# A nanobody against Campylobacter antibiotic biosynthesis monooxygenase

The target is antibiotic biosynthesis monooxygenase from Campylobacter: MIVVMNKFNIKNEFVDEFIERWKNRNSYLSSVDGFVEFHLLKASPETNYCVVSSFVKWQNFKSFENWTKSNEFKKAHANAGETAHMHFKNANLEIYEVVI

The starting nanobody, numbered sequentially like the target, is: QVQLQESGGGLVQPGGSLRLSCAASGSIASIGTMGWYRQAPGKQRELVAAIDFYGYAEYADSVKGRFTISRDNAKNTVYLQMNSLKPEDTAVYYCTAKDSYRRPTYWGQGTQVTVSS

This is the structural model for those sequences.
Amino acid sequence: MIVVMNKFNIKNEFVDEFIERWKNRNSYLSSVDGFVEFHLLKASPETNYCVVSSFVKWQNFKSFENWTKSNEFKKAHANAGETAHMHFKNANLEIYEVVI
Amino acid sequence: QVQLQESGGGLVQPGGSLRLSCAASGSIASIGTMGWYRQAPGKQRELVAAIDFYGYAEYADSVKGRFTISRDNAKNTVYLQMNSLKPEDTAVYYCTAKDSYRRPTYWGQGTQVTVSS
């Protein structure tokens, strides 16, 4: 079992708009093989940015890899570059193995 | 097992332009940030530009306003558009890809860019 986190560093003025884009996005994750659960997480803001992170639990790395190659993934990310102006710095992709 | 295929280097006159390409293949699901480093003879390797999956780009101060990094996620390819080239831009340019899962940073073989009057 793995957890995939995409930690976005979002300019404070765009945090609410960024979260709303996630609420309105149809990612189709609930129907993807090996999907377990999803959360969108928000940290306390820093001076110039706030961390907003996706949290996705997968049965295994292969299930996550298959999703990244799927049409659902392509549809969910078709216009990913359109939010580049909302970011304060590069996003951090982090992958964890669940050990307990 | 990520393979990086670079192209687009060459010889160009000062003020000219080149476009570098780097296509990633293999086990790329955990690749987040891709970019370009360069190394001139007798100098240390330096970051030129980096871009994440979501299109946020970072640049070295020496190339800001002249170079543009972009990414085509459908092709897993990054591009470096190099405009207003100067002799000091002469270097081997290396594509890089950062793996977020148990793997180090991957490096391409490098492509030579020569800016000569």
């Amino acid at each position: 079992m793995i957890v995939v986190m995409n930690k976005f560093n979002i300019k404070n003025e765009f945090v609410d708009e960024f979260i709303e884009r996630w609420k309105n996005r149809n990612s189709y994750l609930s129907s993807v093989d090996g999907f377990v659960e999803f959360h969108l997480l928000k940290a306390s803001p820093e001076t110039n940015y706030c961390v907003v992170s996706s949290f996705v639990k997968w049965q295994n790395f292969k299930s996550f890899e298959n999703w990244t190659k799927s049409n659902e993934f392509k549809k969910a990310h078709a216009n990913a570059g359109e939010t580049a102006h909302m970011h304060f710095k590069n996003a951090n992709l982090e992958i964890y193995e669940v050990v307990i | 097992q990520v393979q990086l295929q670079e192209s687009g280097g060459g010889l160009v006159q000062p003020g000219g332009s080149l476009r570098l390409s780097c296509a990633a293949s293999g086990s790329i699901a955990s690749i987040g940030t891709m970019g370009w480093y360069r190394q001139a003879p007798g100098k240390q390797r330096e970051l030129v530009a980096a871009i994440d999956f979501y299109g946020y780009a970072e640049y070295a101060d020496s190339v800001k306003g002249r170079f543009t990094i972009s990414r085509d996620n459908a092709k897993n390819t990054v591009y470096l558009q190099m405009n207003s080239l100067k002799p000091e831009d002469t270097a081997v340019y290396y594509c890089t890809a950062k793996d977020s899962y148990r793997r180090p940073t991957y490096w391409g073989q490098g492509t030579q860019v020569t800016v000569s009057s």

All structures and binding effects here are model predictions, and experiments might show something different.

1. The first mutant combines A29T and Y54F. In the starting template, A29 of CDR1 rests against the target's helical E65 and T68, while Y54 of CDR2 lies among target N6, F8, H87 and A91 and hydrogen-bonds to N6. The pair is predicted to diminish binding. No reliable pose emerges, so the cost of a branched side chain at 29 cannot be separated from that of a lost hydroxyl at 54.

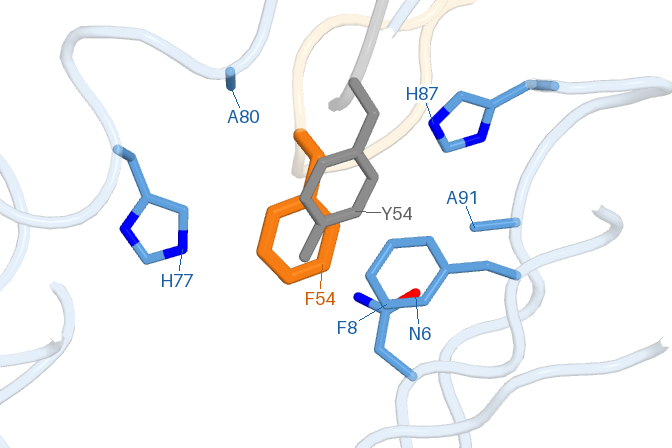
Y54F near N6, F8, H87 and A91, with the old side chain gray, the new one orange and the target's residues blue. Dashes in these pictures mark polar contacts in a single prediction; the discussion ignores those that don't recur across predictions.

2. D52L and Y101W alter both CDR2 and CDR3. Binder D52 touches target N90 and hydrogen-bonds to the backbone of A91, and binder Y101 leans on target F61 and I95. This combination is computed to be strongly unfavorable, and the mutant cannot be placed with confidence. Leucine's side chain makes no hydrogen bonds, so it may leave the target backbone without a partner, although the tryptophan's share is unresolved.

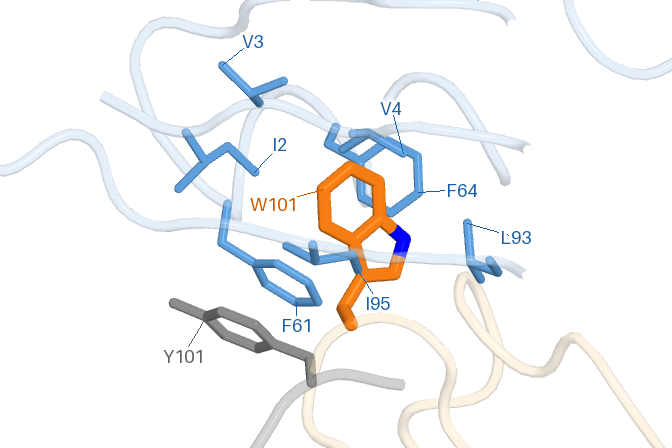
Y101W near target I2, F61 and I95, with the mutant laid onto the template's pose.

3. A29F and S100W enlarge two small residues: A29, beside target E65 and T68, and S100 of CDR3, which touches target L93 and hydrogen-bonds to its backbone. Predicted binding is essentially unchanged, and the template stays. F29 finds no lasting partner, W100 meets L93 without the hydrogen bond, and binder D52 loses touch with target N90. The added bulk appears to be tolerated without finding useful new surface.

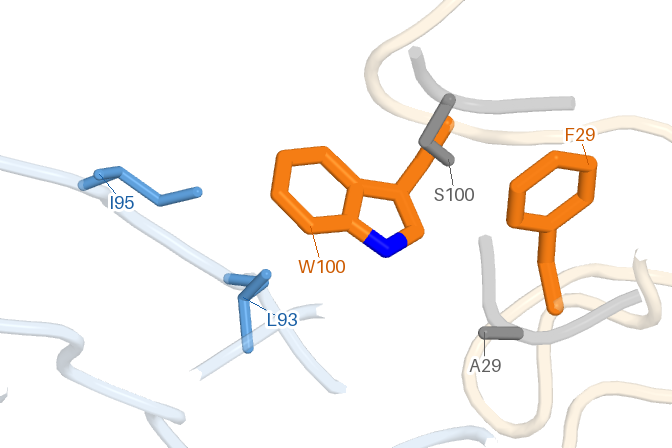
S100W and A29F, with target L93 and I95 drawn and the template laid onto the new pose.

4. The next mutations are Y56F and S100R. Y56 of CDR2 lies along the target loop from H87 to N90, hydrogen-bonding to the backbone of F88 and, through its own backbone, to N90. S100 sits at target L93. Together the mutations are predicted to diminish binding. Without a dependable pose the cause is uncertain, but a long, charged arginine may be a poor neighbor for that leucine.

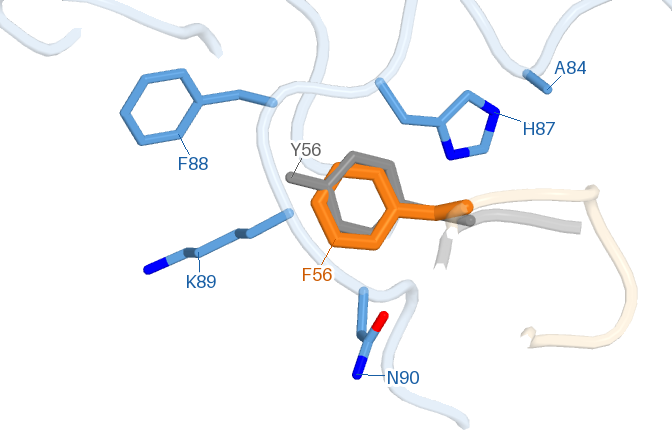
Y56F beside target H87, F88, K89 and N90.

5. S30T adds a methyl group to the CDR1 residue touching target F61, and Y56S removes the ring that lies along target H87 to N90. The result is computed to be unfavorable, with no well-defined binding position. Serine is too short to cover the same stretch of loop, a plausible explanation, though S30T may also contribute.

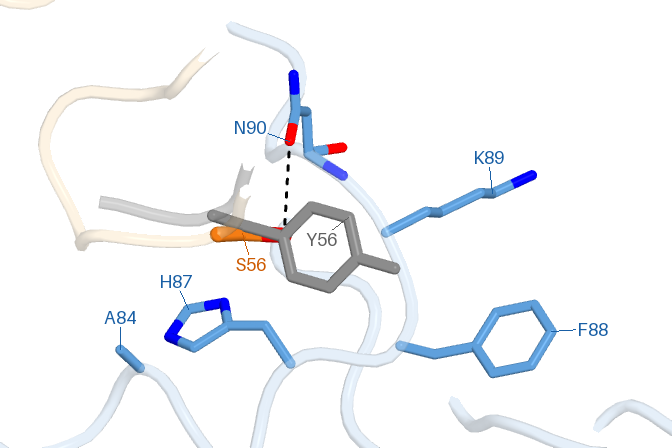
Y56S beside the target loop from H87 to N90.

6. Y56F is now paired with S100A, removing the hydroxyls that bond to the backbones of target F88 and L93. This mutant is predicted to boost binding and becomes the template. F56 keeps the ring's contacts from H87 to N90 and its own backbone bond to N90, while A100 touches target I95 as well as L93. Both hydroxyls thus seem dispensable. Mutant 4 differs only at position 100, so alanine is favored over arginine there, probably because it suits these nonpolar strand residues.

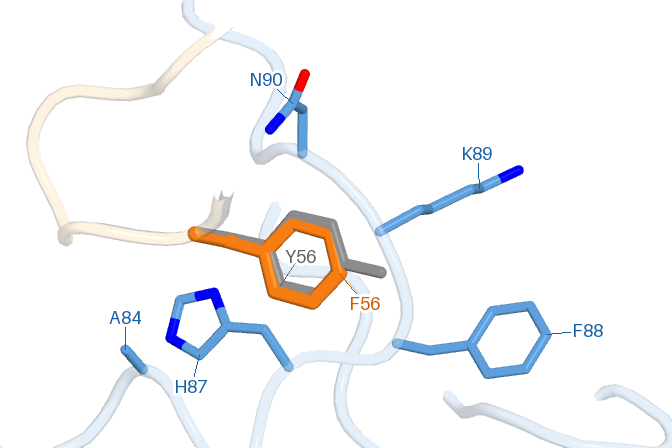
Y56F with target A84, H87, F88, K89 and N90.

7. S30V and Y54I put branched aliphatic groups in place of S30, next to target F61, and Y54, next to target N6, F8, H87 and A91. The computed effect is about neutral, and neither is kept. V30 meets target F64 and I95, and I54 meets F8 and H77. Binder F53 trades target H77 for F64 and L93, D52 gains contact with A91, and A29 leaves E65 and T68. The gains and losses seem to cancel.

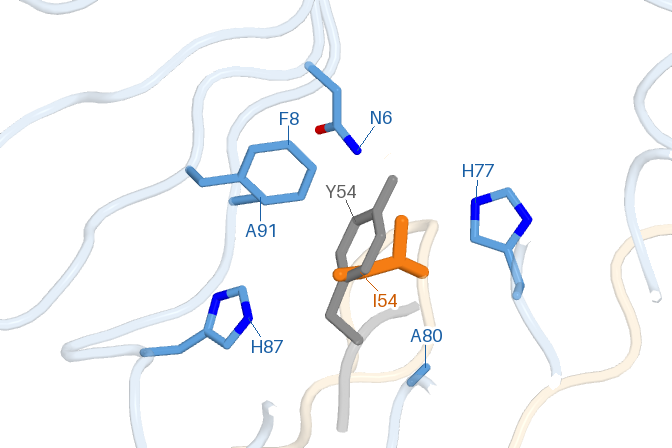
Y54I among target N6, F8, H77, H87 and A91.

8. F56Y returns the hydroxyl to the ring along target H87 to N90, and Y101V shortens the residue against target F61 and I95. The mutant is predicted to diminish binding sharply and yields no trustworthy pose. Because the starting design accommodates tyrosine at 56, suspicion falls mainly on valine, which may be too short to span the helical F61 and the strand residue I95.

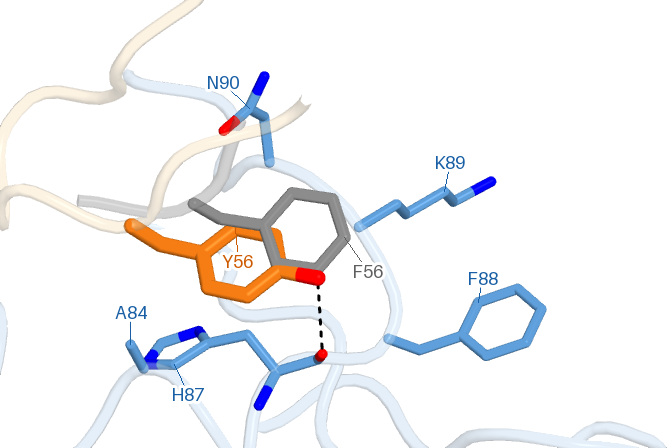
F56Y beside target H87, F88, K89 and N90.

9. D52F and G55R both fall in CDR2, where D52 contacts target N90 and bonds to the A91 backbone, and G55 only grazes target A84. They are computed to be highly unfavorable, leaving the binder's position uncertain. As in mutant 2, a nonpolar residue at 52 gives up the side chain's capacity for hydrogen bonding. Replacing glycine could also strain the loop or crowd the target's helix.

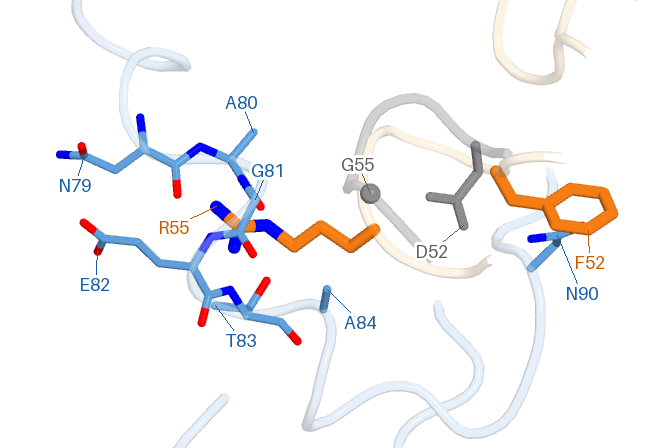
D52F and G55R near target A80, G81, A84 and N90, with the mutant laid onto the template's pose.

10. F53D and Y54W change neighboring CDR2 rings. F53 rests on the target's helical F73 and H77, and Y54 hydrogen-bonds to target N6 while touching F8, H87 and A91. The changes are predicted to diminish binding. The pose shifts: W54 contacts target N6, F8, H77, A80 and H87, but D53 merely brushes A80. Binder S30 loses target F61, D52 loses N90, and F56 loses its backbone bond to N90. Aspartate is probably a poor substitute for a ring on an aromatic surface, though the larger W54 may also displace the loop.

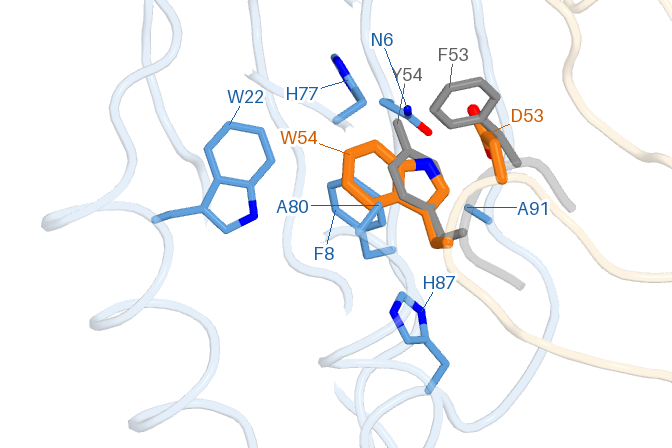
Y54W and F53D, with target N6, F8, H77, A80 and H87.

11. F56R and Y101L replace the rings that meet the target's H87 to N90 loop and its F61 and I95, respectively. This pair is computed to be very unfavorable. No convincing pose is found, so either mutation could be responsible. Arginine would bring positive charge near target K89, and leucine offers less flat surface than tyrosine.

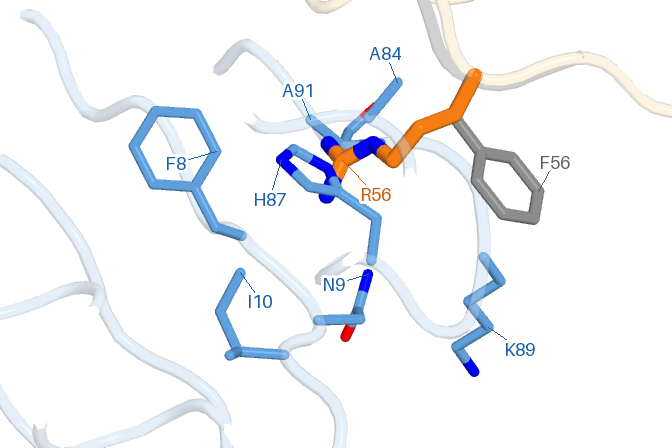
F56R near target H87, K89 and A91, with the mutant laid onto the template's pose.

12. F56W enlarges the ring along target H87 to N90, and A100K lengthens the residue touching target L93 and I95. The prediction is that they greatly diminish binding, and the complex is poorly defined. Lysine echoes the arginine of mutant 4, suggesting that positive charge is unwelcome at 100. Whether tryptophan alone would fit at 56 remains open.

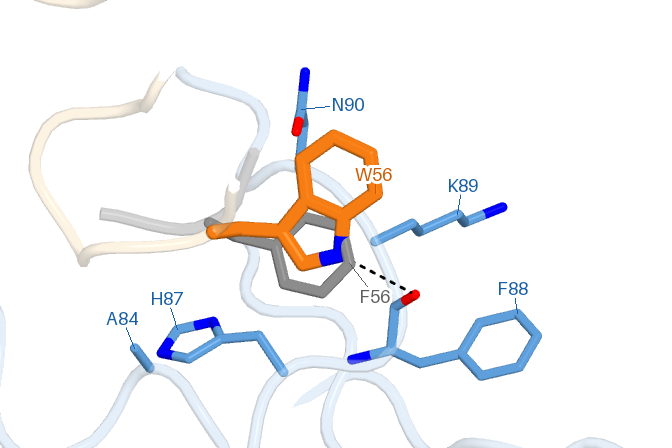
F56W beside target H87, F88, K89 and N90.

13. F53D is combined with Y101L, removing the rings on target F73 and H77 and on target F61 and I95. The combination is computed to be strongly unfavorable. In a shifted pose, D53 only skims target A80 and G81, and L101 meets F64 instead of its former partners. Binder A29 swaps target E65 for K69, S30 loses F61, Y54 gains H77, and D52 exchanges packing against N90 for a hydrogen bond to it. These new contacts apparently cannot replace the two aromatic anchors.

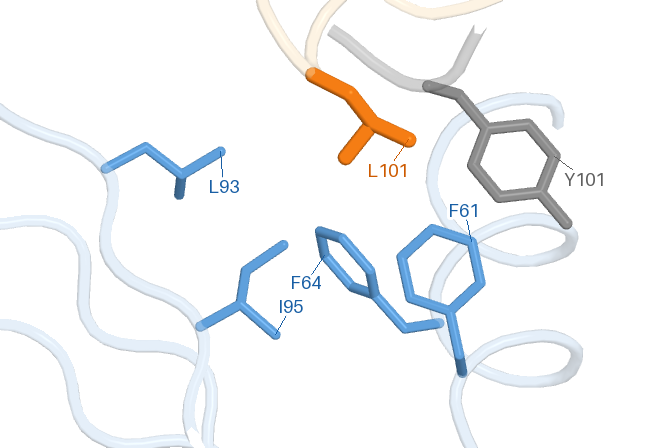
Y101L near target F61, F64, L93 and I95, with the template laid onto the new pose.

14. Y54F comes together with Y101W. Y54 bonds to target N6 and touches F8, H87 and A91, while Y101 covers target F61 and I95. The mutant is predicted to boost binding and becomes the template. F54 retains N6, F8 and A91, giving up H87 and the hydrogen bond. W101 keeps F61 and I95 and extends to target I2, Y96 and E97. The broader indole is a likely source of the gain, though it is not tested alone. The result also points toward A29T and D52L as the liabilities in mutants 1 and 2, with the caveat that the template has since changed.

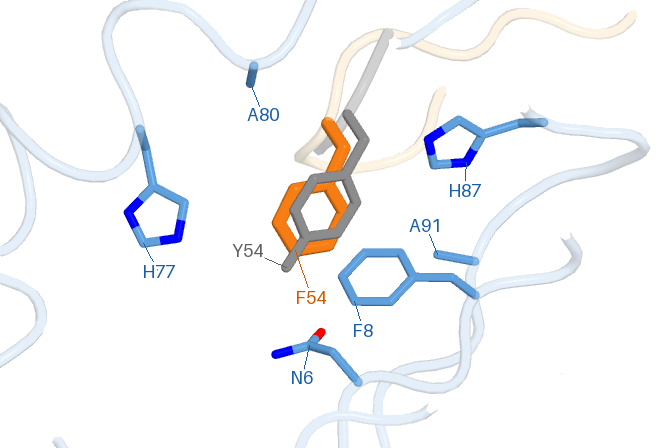
Y54F among target N6, F8, H87 and A91.

15. I51Q alters a CDR2 residue in only glancing contact with target N90, and A100F places a ring where alanine meets target L93 and I95. These mutations are predicted to diminish binding markedly, and no reliable pose results. Glutamine may disturb the binder's own packing beneath CDR2. Phenylalanine may be crowded beside W101, but size alone is a doubtful explanation, since mutant 3 tolerates tryptophan at 100.

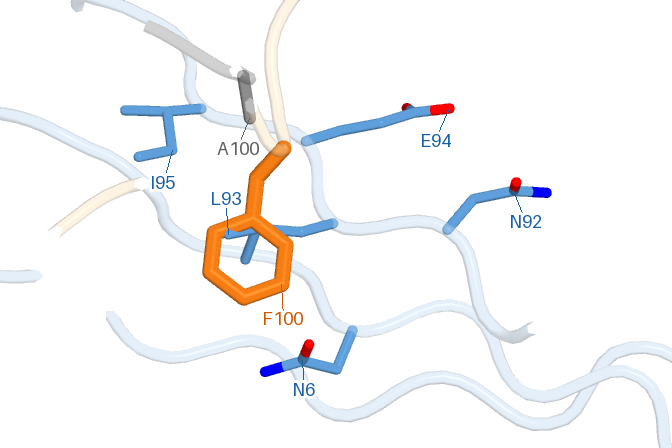
A100F near target L93, E94 and I95, with the mutant laid onto the template's pose.

16. I28T and T33I both lie in CDR1. I28 has no consistent contact with the target, and T33 lightly touches target N90 and A91. The pair is computed to be favorable and is carried forward. T28 still has no steady partner, whereas I33 settles against N90. The larger nonpolar side chain may fill space beside that loop, although an indirect effect of T28 cannot be excluded.

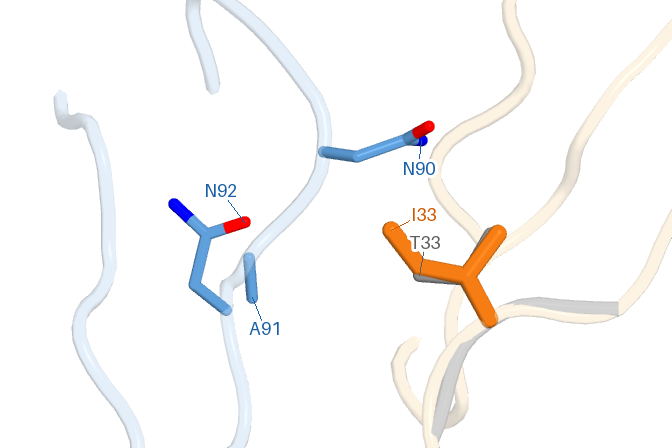
T33I beside target N90, A91 and N92.

Mutant 16 is the best design overall, carrying I28T, T33I, Y54F, Y56F, S100A and Y101W. It is predicted to bind far better than the starting nanobody, with moderate confidence in the modelled interface. Its sequence is: QVQLQESGGGLVQPGGSLRLSCAASGSTASIGIMGWYRQAPGKQRELVAAIDFFGFAEYADSVKGRFTISRDNAKNTVYLQMNSLKPEDTAVYYCTAKDAWRRPTYWGQGTQVTVSS

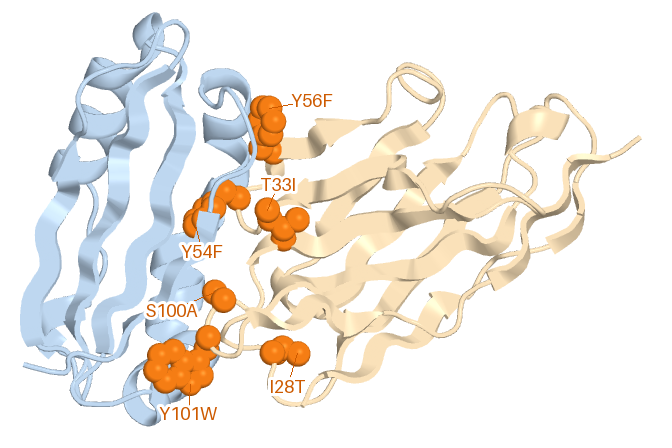
The final complex, with the target pale blue, the binder pale orange and the side chains that differ from the start as orange spheres.

The predictions favor a binder that meets this target with aromatic rings: F53 on the helical F73 and H77, F54 by N6, F8 and A91, F56 along the loop from H87 to N90, and W101 across I2, F61 and I95 to E97. The hydroxyls at 54 and 56 appear unnecessary, and isoleucine is tolerated at 54 in one pairing. Alanine at binder position 100 suits target L93 and I95, while the small A29 and S30 remain against the target's helix at F61, E65 and T68.

Around target N90 and A91, the predictions favor keeping hydrogen bonds to the backbone. Binder D52 bonds to A91, E58 and the main chain of F56 bond to N90, and I33 adds nonpolar contact alongside. They disfavor mutants with a nonpolar residue at 52, aspartate at 53, serine or arginine at 56, positive charge at 100, or valine or leucine at 101. Since every mutation is tested with a partner, these preferences are best supported where they recur, at positions 52, 53, 100 and 101.